# Shaping a nanobody against an Alcaligenes lipoate–protein ligase

The target is a lipoate–protein ligase from Alcaligenes, possibly a single domain of it, and the binder is a 117-residue nanobody (VHH). All structures here are computed, so every effect on binding is a prediction rather than a measurement.

Target sequence: MHAEYKVPGGKLVVIDLDVKDHMIEQARLSGDFFLEPPEALSLINQALQGLSVNSSAEEIAAHVSRALPKDIEMFGLDPQAIGVVVRRALA

Starting design: EVQLVESGGGLVQPGRSLTLSCAASGFDFSSSNMGWYRQAPGKQRELVAAIVSGEGEYADSVKGRFTISRDNAKNSIYLQMNSLRPEDTALYYCAATRPRRAWDYYWGQGTQVTVSS

Folding the sequences together gives this model.
Amino acid sequence: MHAEYKVPGGKLVVIDLDVKDHMIEQARLSGDFFLEPPEALSLINQALQGLSVNSSAEEIAAHVSRALPKDIEMFGLDPQAIGVVVRRALA
Amino acid sequence: EVQLVESGGGLVQPGRSLTLSCAASGFDFSSSNMGWYRQAPGKQRELVAAIVSGEGEYADSVKGRFTISRDNAKNSIYLQMNSLRPEDTALYYCAATRPRRAWDYYWGQGTQVTVSS
């Protein structure tokens, strides 16, 4: 499953999902953004694993936000954008 | 071969300005995402500024003092650093990702900025 979301200001968020048994089995986030540390990308992908395909964009965003350490820095990306793009891919 | 080469670092007094440069080669610079990171001795690296889709984004600690800019004709980005403070002392790194590939980072070797009386 694949979706893209262009955030206001022209930032691109891209998601690829593998779904099994009504749950996200694997997620691969990509796009045009910066993270510190860059390894936070794998933490986001891990946080998305096991979420129900019926989760709302808001529930997804909240889950990702809780799964990340508070000191993660993101330019061009936020948990809300992740929620939107994942919900689009599941639709 | 992707190369990022930083320059313009040095020793400056508090309140002064510096301009850092990063010259890029070995990839399609105009379509890439570019940013500046810094790391002070004994501290975690931090994201300072980035250009994503043509707009600059900044850490709160540097907003209003630092400006990132891009010159595609010279395959370069710049960091204008005004009103420098001792806490800005760090090794400054240029970073790049290819479009749509925010997992694949390229790093320069860094240029030292020291702000001291």

Residues are numbered sequentially along each chain, not by an antibody scheme.

The nanobody starts out sitting over the target's strand residue Phe34, using its framework as well as its CDR loops. Binder residues Asn33, Tyr37, Leu47, Ala50, Val52, Thr97 and Tyr105 surround that ring, while binder Leu47, Ala50 and Glu57 cover target Phe75. CDR3 hydrogen-bonds to the backbone of target Gly31. Salt bridges join binder Arg45 to target Glu36 and binder Arg100 to target Glu4. This design is the first running best.

## 1. G35M

Relative to the running best, G35M is likely to be highly detrimental to binding. Binder Gly35, in CDR1, just grazes target Phe34. With methionine there, the complex cannot be modeled reliably, so its new contacts are unknown. Glycine has no side chain, and a long one may take up room that the ring needs. The mutation is dropped.

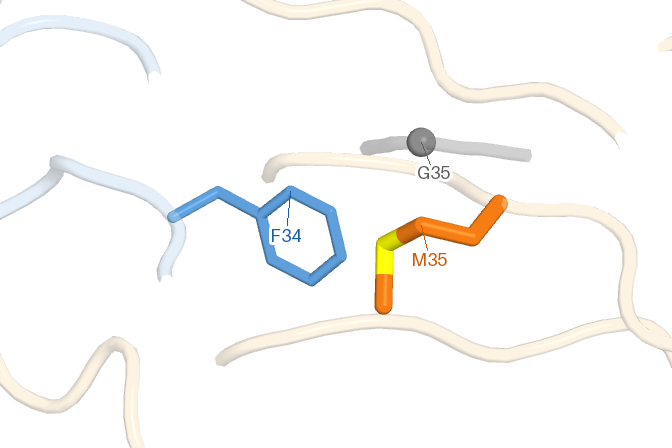
G35M beside target Phe34, with the old side chain gray, the new one orange and the target blue. The close-ups each come from a single predicted structure, whose polar contacts are dashed; a bond that most other predictions lack is treated as absent in the text.

## 2. N33S+A50V

If N33S+A50V is made, binding is likely to be much poorer. Binder Asn33 hydrogen-bonds to target Asp32 and leans on Phe34, while binder Ala50 meets target Phe34 and Phe75. The mutant has no dependable placement. Serine may be too short for the hydrogen bond, or valine too wide beside the rings, but the pair cannot tell us which. Neither is kept.

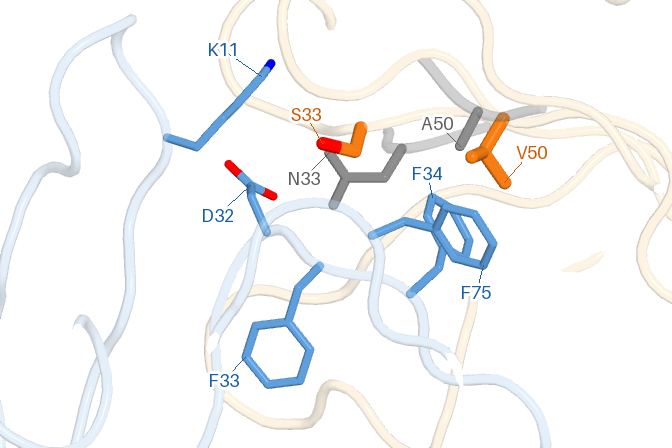
N33S+A50V with target Lys11, Asp32, Phe33, Phe34 and Phe75.

## 3. T97Y

Applied to the running best, T97Y is predicted to strongly disfavor binding. Binder Thr97, in CDR3, rests against target Phe34, and the tyrosine mutant gives no trustworthy bound structure. Aromatic rings can stack, but this one is already closely surrounded, so crowding is a plausible cause. Thr97 stays.

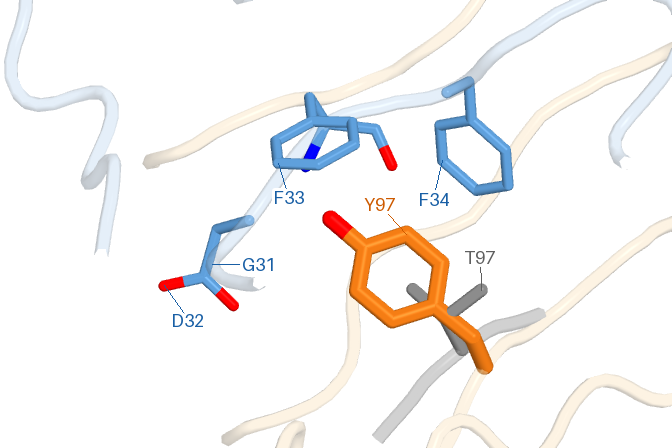
T97Y laid onto the earlier design's pose, with target Gly31, Asp32, Phe33 and Phe34.

## 4. Y58F+A102P

With Y58F+A102P included, the binder is expected to outbind the running best. Binder position 58 only brushes target Phe75 with either ring. Binder Ala102 touches target Phe33 and shares a backbone hydrogen bond with Gly31. Proline, which has no backbone NH, gives up that bond but lies against target Ser30 as well as Phe33.

Binder Arg101 also loses its bond to target Gly31, while binder Trp103 reaches target Leu41 and binder Glu55 reaches target Gly9. Proline may stiffen CDR3 in a useful shape, though this mutant does not separate the mutations. Both enter the new running best.

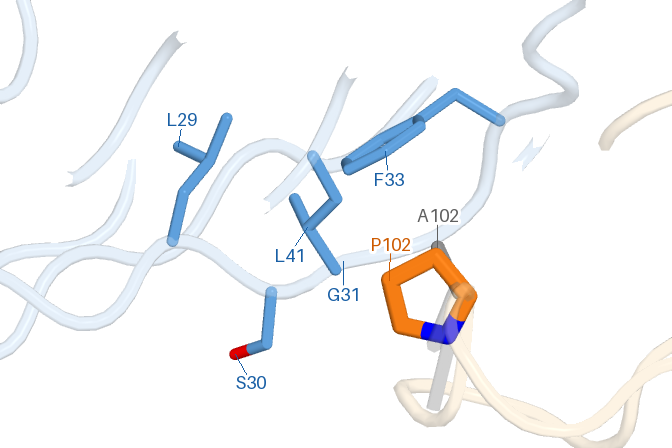
A102P with target Leu29, Ser30, Gly31, Phe33 and Leu41.

## 5. R100Y

With R100Y in place, the binder is predicted to hold the target more loosely. Binder Arg100 pairs with target Glu4, lies along Leu12, and hydrogen-bonds through its backbone to Gly31 and Asp32. Tyrosine trades all of this for contact with target Val14. Binder Pro99 takes over the Gly31 bond, but binder Val52 and Trp103 lose contacts. Arginine probably suits this spot by combining a greasy stem with a positive tip, and it stays.

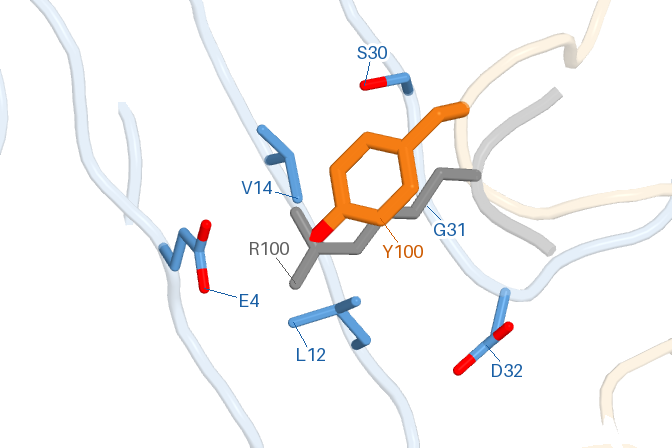
R100Y with target Glu4, Leu12, Val14, Ser30, Gly31 and Asp32.

## 6. E55N+A96F

E55N+A96F is likely to be detrimental to binding. In CDR2, Glu55 rests against target Gly9, whereas asparagine hydrogen-bonds to that residue's backbone. Binder position 96 only skims target Phe34 even as phenylalanine, and binder Val52 parts from target Lys11. An unfavorable approach of binder Glu46 to target Glu73 disappears, yet the net effect is negative. Either the lost charge or the added bulk could be responsible, and both mutations are dropped.

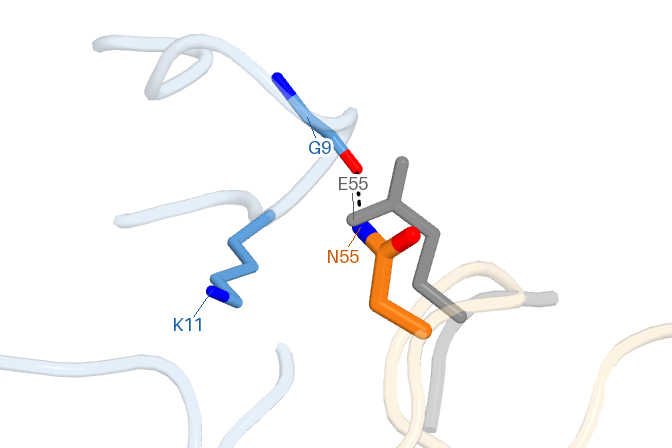
E55N with target Gly9 and Lys11.

## 7. F58Y+R98N

If F58Y+R98N is made, binding is likely to be poorer. Binder position 58 keeps its faint contact with target Phe75, while Asn98 loses the arginine's light touch on target Asp32. Other contacts shift too: binder Pro99 gains a bond to target Gly31, but binder Val52 leaves target Phe34 and Arg100 loses its salt bridge to target Glu4. The harm may therefore be indirect. The running best stands.

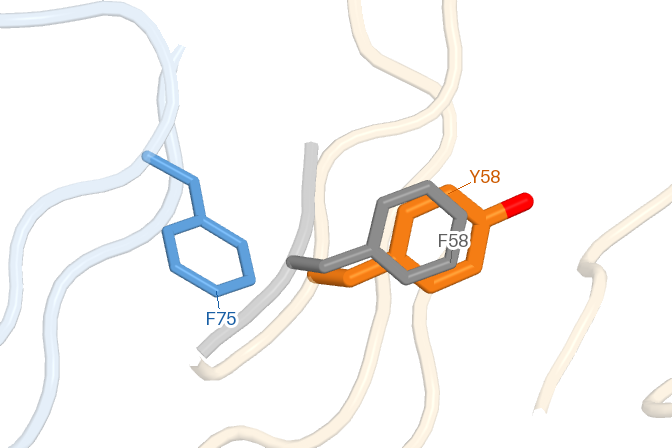
F58Y beside target Phe75.

## 8. T97S+R101N

Applied to the running best, T97S+R101N is expected to disfavor binding heavily. Binder Thr97 now only grazes target Phe33 and Phe34; serine hydrogen-bonds to the Phe33 backbone and engages Phe34 more fully. Binder Asn101 loses a marginal contact with target Gly31. Elsewhere, binder Leu47, Val52 and Glu55 lose packing against target Glu73, Phe34 and Gly9, respectively. These mixed changes do not readily explain so large a drop. Neither mutation is retained.

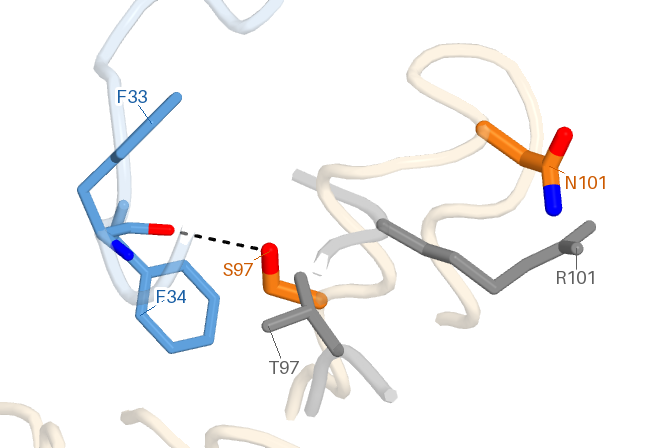
T97S+R101N with target Phe33 and Phe34.

## 9. T97A+R100S

As long as T97A+R100S is included, the binder is predicted to fall far short of the running best. No reliable complex emerges. Binder Ser100 lacks the length and charge that let arginine pair with target Glu4, and Ala97 trims a side chain near target Phe33 and Phe34. Either loss could matter, and both mutations are discarded.

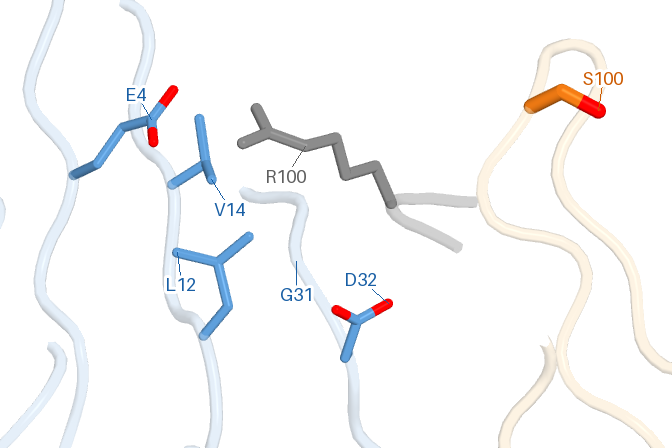
R100S laid onto the earlier design's pose, with target Glu4, Leu12, Val14, Gly31 and Asp32.

## 10. V52I

With V52I in place, the binder is predicted to hold the target more tightly. Binder Val52, in CDR2, contacts target Lys11, Asp32 and Phe34. Isoleucine keeps these and adds target Phe33 and Phe75. It retains valine's branched shape with one more carbon, which appears to fill spare room in the aromatic patch. V52I joins Y58F+A102P in the running best.

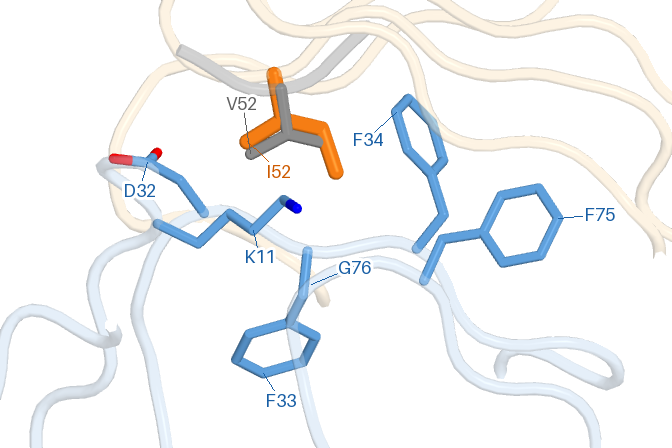
V52I with target Lys11, Asp32, Phe33, Phe34, Phe75 and Gly76.

## 11. R100Y

R100Y, now alongside Ile52, is likely to be detrimental to binding. The binder again loses arginine's links to target Glu4, Leu12, Gly31 and Asp32, and this time tyrosine finds no stable partner. Binder Pro99 picks up the Gly31 bond, but Ile52 slips from target Phe33 and Trp103 from target Ser30. The repeat suggests that rearranging the loop cannot make up for Arg100, which stays.

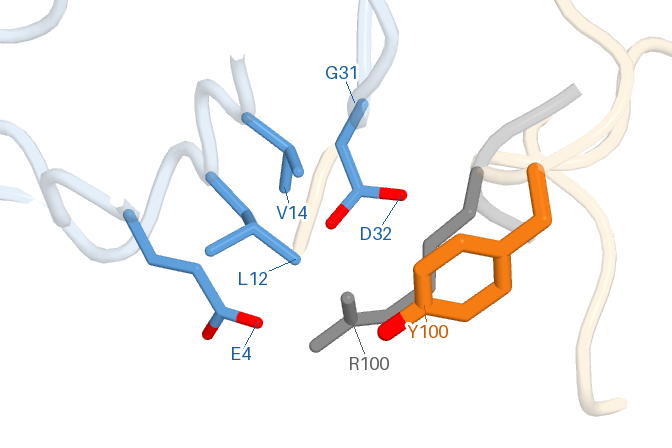
R100Y with target Glu4, Leu12, Val14, Gly31 and Asp32.

## 12. R100K+Y105G

If R100K+Y105G is made, binding is likely to be far poorer. The mutant cannot be placed with any certainty. Binder Lys100 keeps the positive charge but has less reach toward target Glu4. Glycine removes the ring of binder Tyr105, a residue that meets target Phe34 and Pro38 and hydrogen-bonds to the Leu35 backbone. That is the more drastic change chemically, but its share of the loss is unknown. Neither is kept.

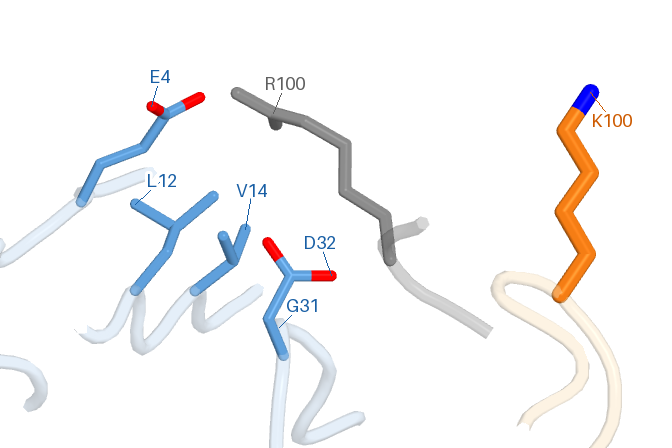
R100K laid onto the earlier design's pose, with target Glu4, Leu12, Val14, Gly31 and Asp32.

## 13. E57V+A95V

Applied to the running best, E57V+A95V is predicted to be roughly binding-neutral. Binder Val57 still covers target Phe75 but loses glutamate's salt bridge to Lys11 and hydrogen bond to the Gly76 backbone. Binder Val95 turns a faint contact with target Phe34 into a firm one, and Leu47 reaches target Met74, while binder Tyr37 and Ile52 lose some packing. Gains and losses may cancel, and the running best is unchanged.

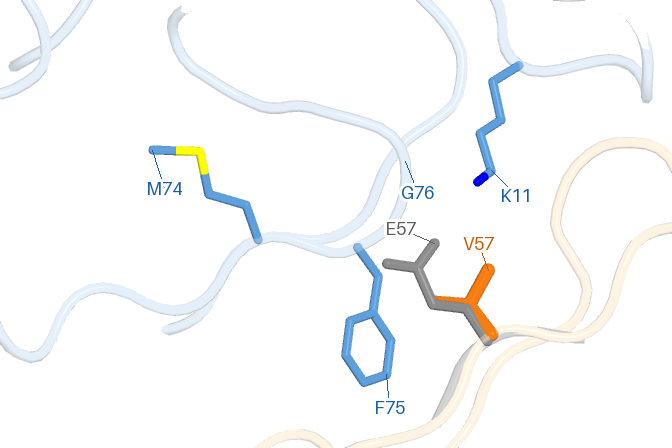
E57V with target Lys11, Met74, Phe75 and Gly76.

## 14. G35A+A96L

With G35A+A96L included, the binder is expected to underperform the running best by a wide margin. Binder Ala35 presses on target Phe34, which glycine only grazed, while Leu96 remains a marginal contact. Binder Tyr37 loses that ring, and Glu55 leaves target Gly9. Together with G35M, this suggests that position 35 has little room, although Leu96 could also be responsible. Both mutations are dropped.

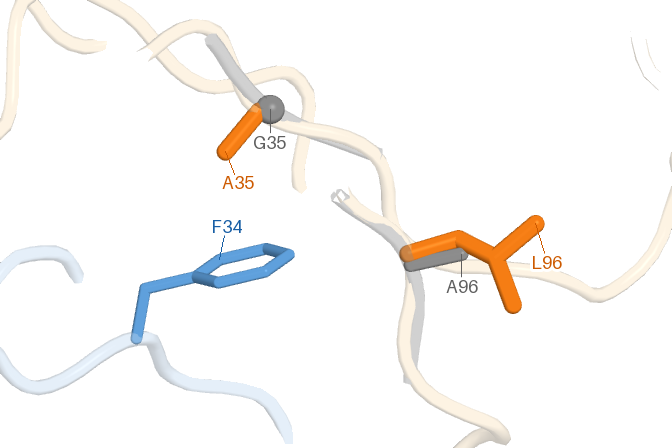
G35A+A96L beside target Phe34.

## 15. F58Y

With F58Y in place, the binder is predicted to hold the target about as before. Either ring only brushes target Phe75, so the hydroxyl seems unimportant. Although the background now includes Ile52, this points to A102P as the likely source of the gain in mutant 4, and to R98N for the loss in mutant 7. Binder Phe58 stays.

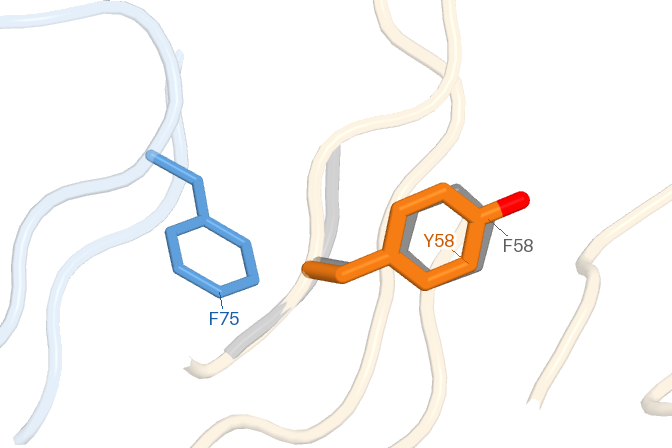
F58Y beside target Phe75.

## 16. R100L+P102A

Relative to the running best, R100L+P102A is likely to be detrimental to binding. Binder Leu100 touches target Leu12 and Gly31 and keeps the bond to Asp32, but loses the Glu4 salt bridge and the Gly31 hydrogen bond. Binder Ala102 keeps target Phe33 but loses Ser30. Both changes plausibly contribute, and neither is carried forward.

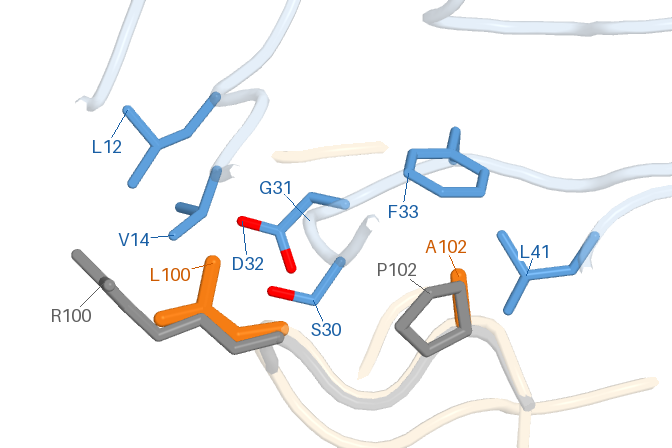
R100L+P102A with target Leu12, Val14, Ser30, Gly31, Asp32, Phe33 and Leu41.

## What this target wants from a binder

The best design is the start plus V52I+Y58F+A102P. It is predicted to bind far better than the start, with moderate confidence in the modeled interface.

Final design: EVQLVESGGGLVQPGRSLTLSCAASGFDFSSSNMGWYRQAPGKQRELVAAIISGEGEFADSVKGRFTISRDNAKNSIYLQMNSLRPEDTALYYCAATRPRRPWDYYWGQGTQVTVSS

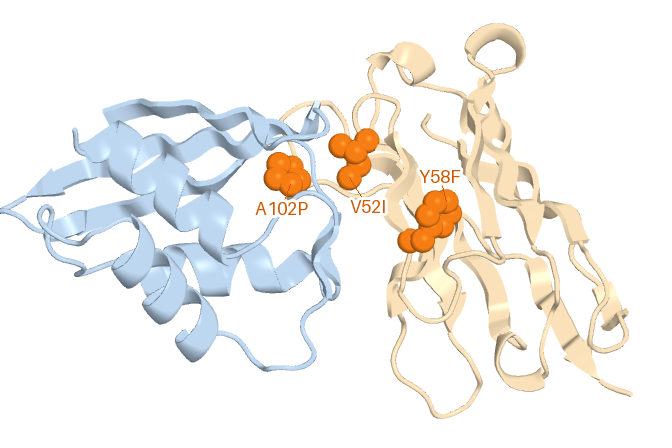
The whole final complex, with the target pale blue, the binder pale orange and side chains that differ from the start as orange spheres.

The predictions favor a snug, largely hydrophobic fit around target Phe34 and Phe75, supplied by binder Asn33, Tyr37, Leu47, Ala50, Ile52 and Tyr105. The modest step from valine to isoleucine at 52 is the clearest gain. In CDR3, they favor proline at 102, against target Ser30 and Phe33, and the long, positive Arg100, reaching target Glu4. Binder Trp103 adds packing against target Leu41. Complementary charges complete the model, with binder Arg45 facing target Glu36 and binder Glu55 and Glu57 facing target Lys11, although Glu57 appears replaceable in the company of A95V. Either phenylalanine or tyrosine serves at binder position 58.

The predictions argue against enlarging binder Gly35 or replacing Thr97 or Arg100. They also caution against bulk at binder position 96 and changes to Asn33, Ala50, Glu55, Arg98, Arg101 or Tyr105, though that evidence comes only from paired mutations. Overall, they favor small additions that extend the packing without displacing the residues already around target Phe34.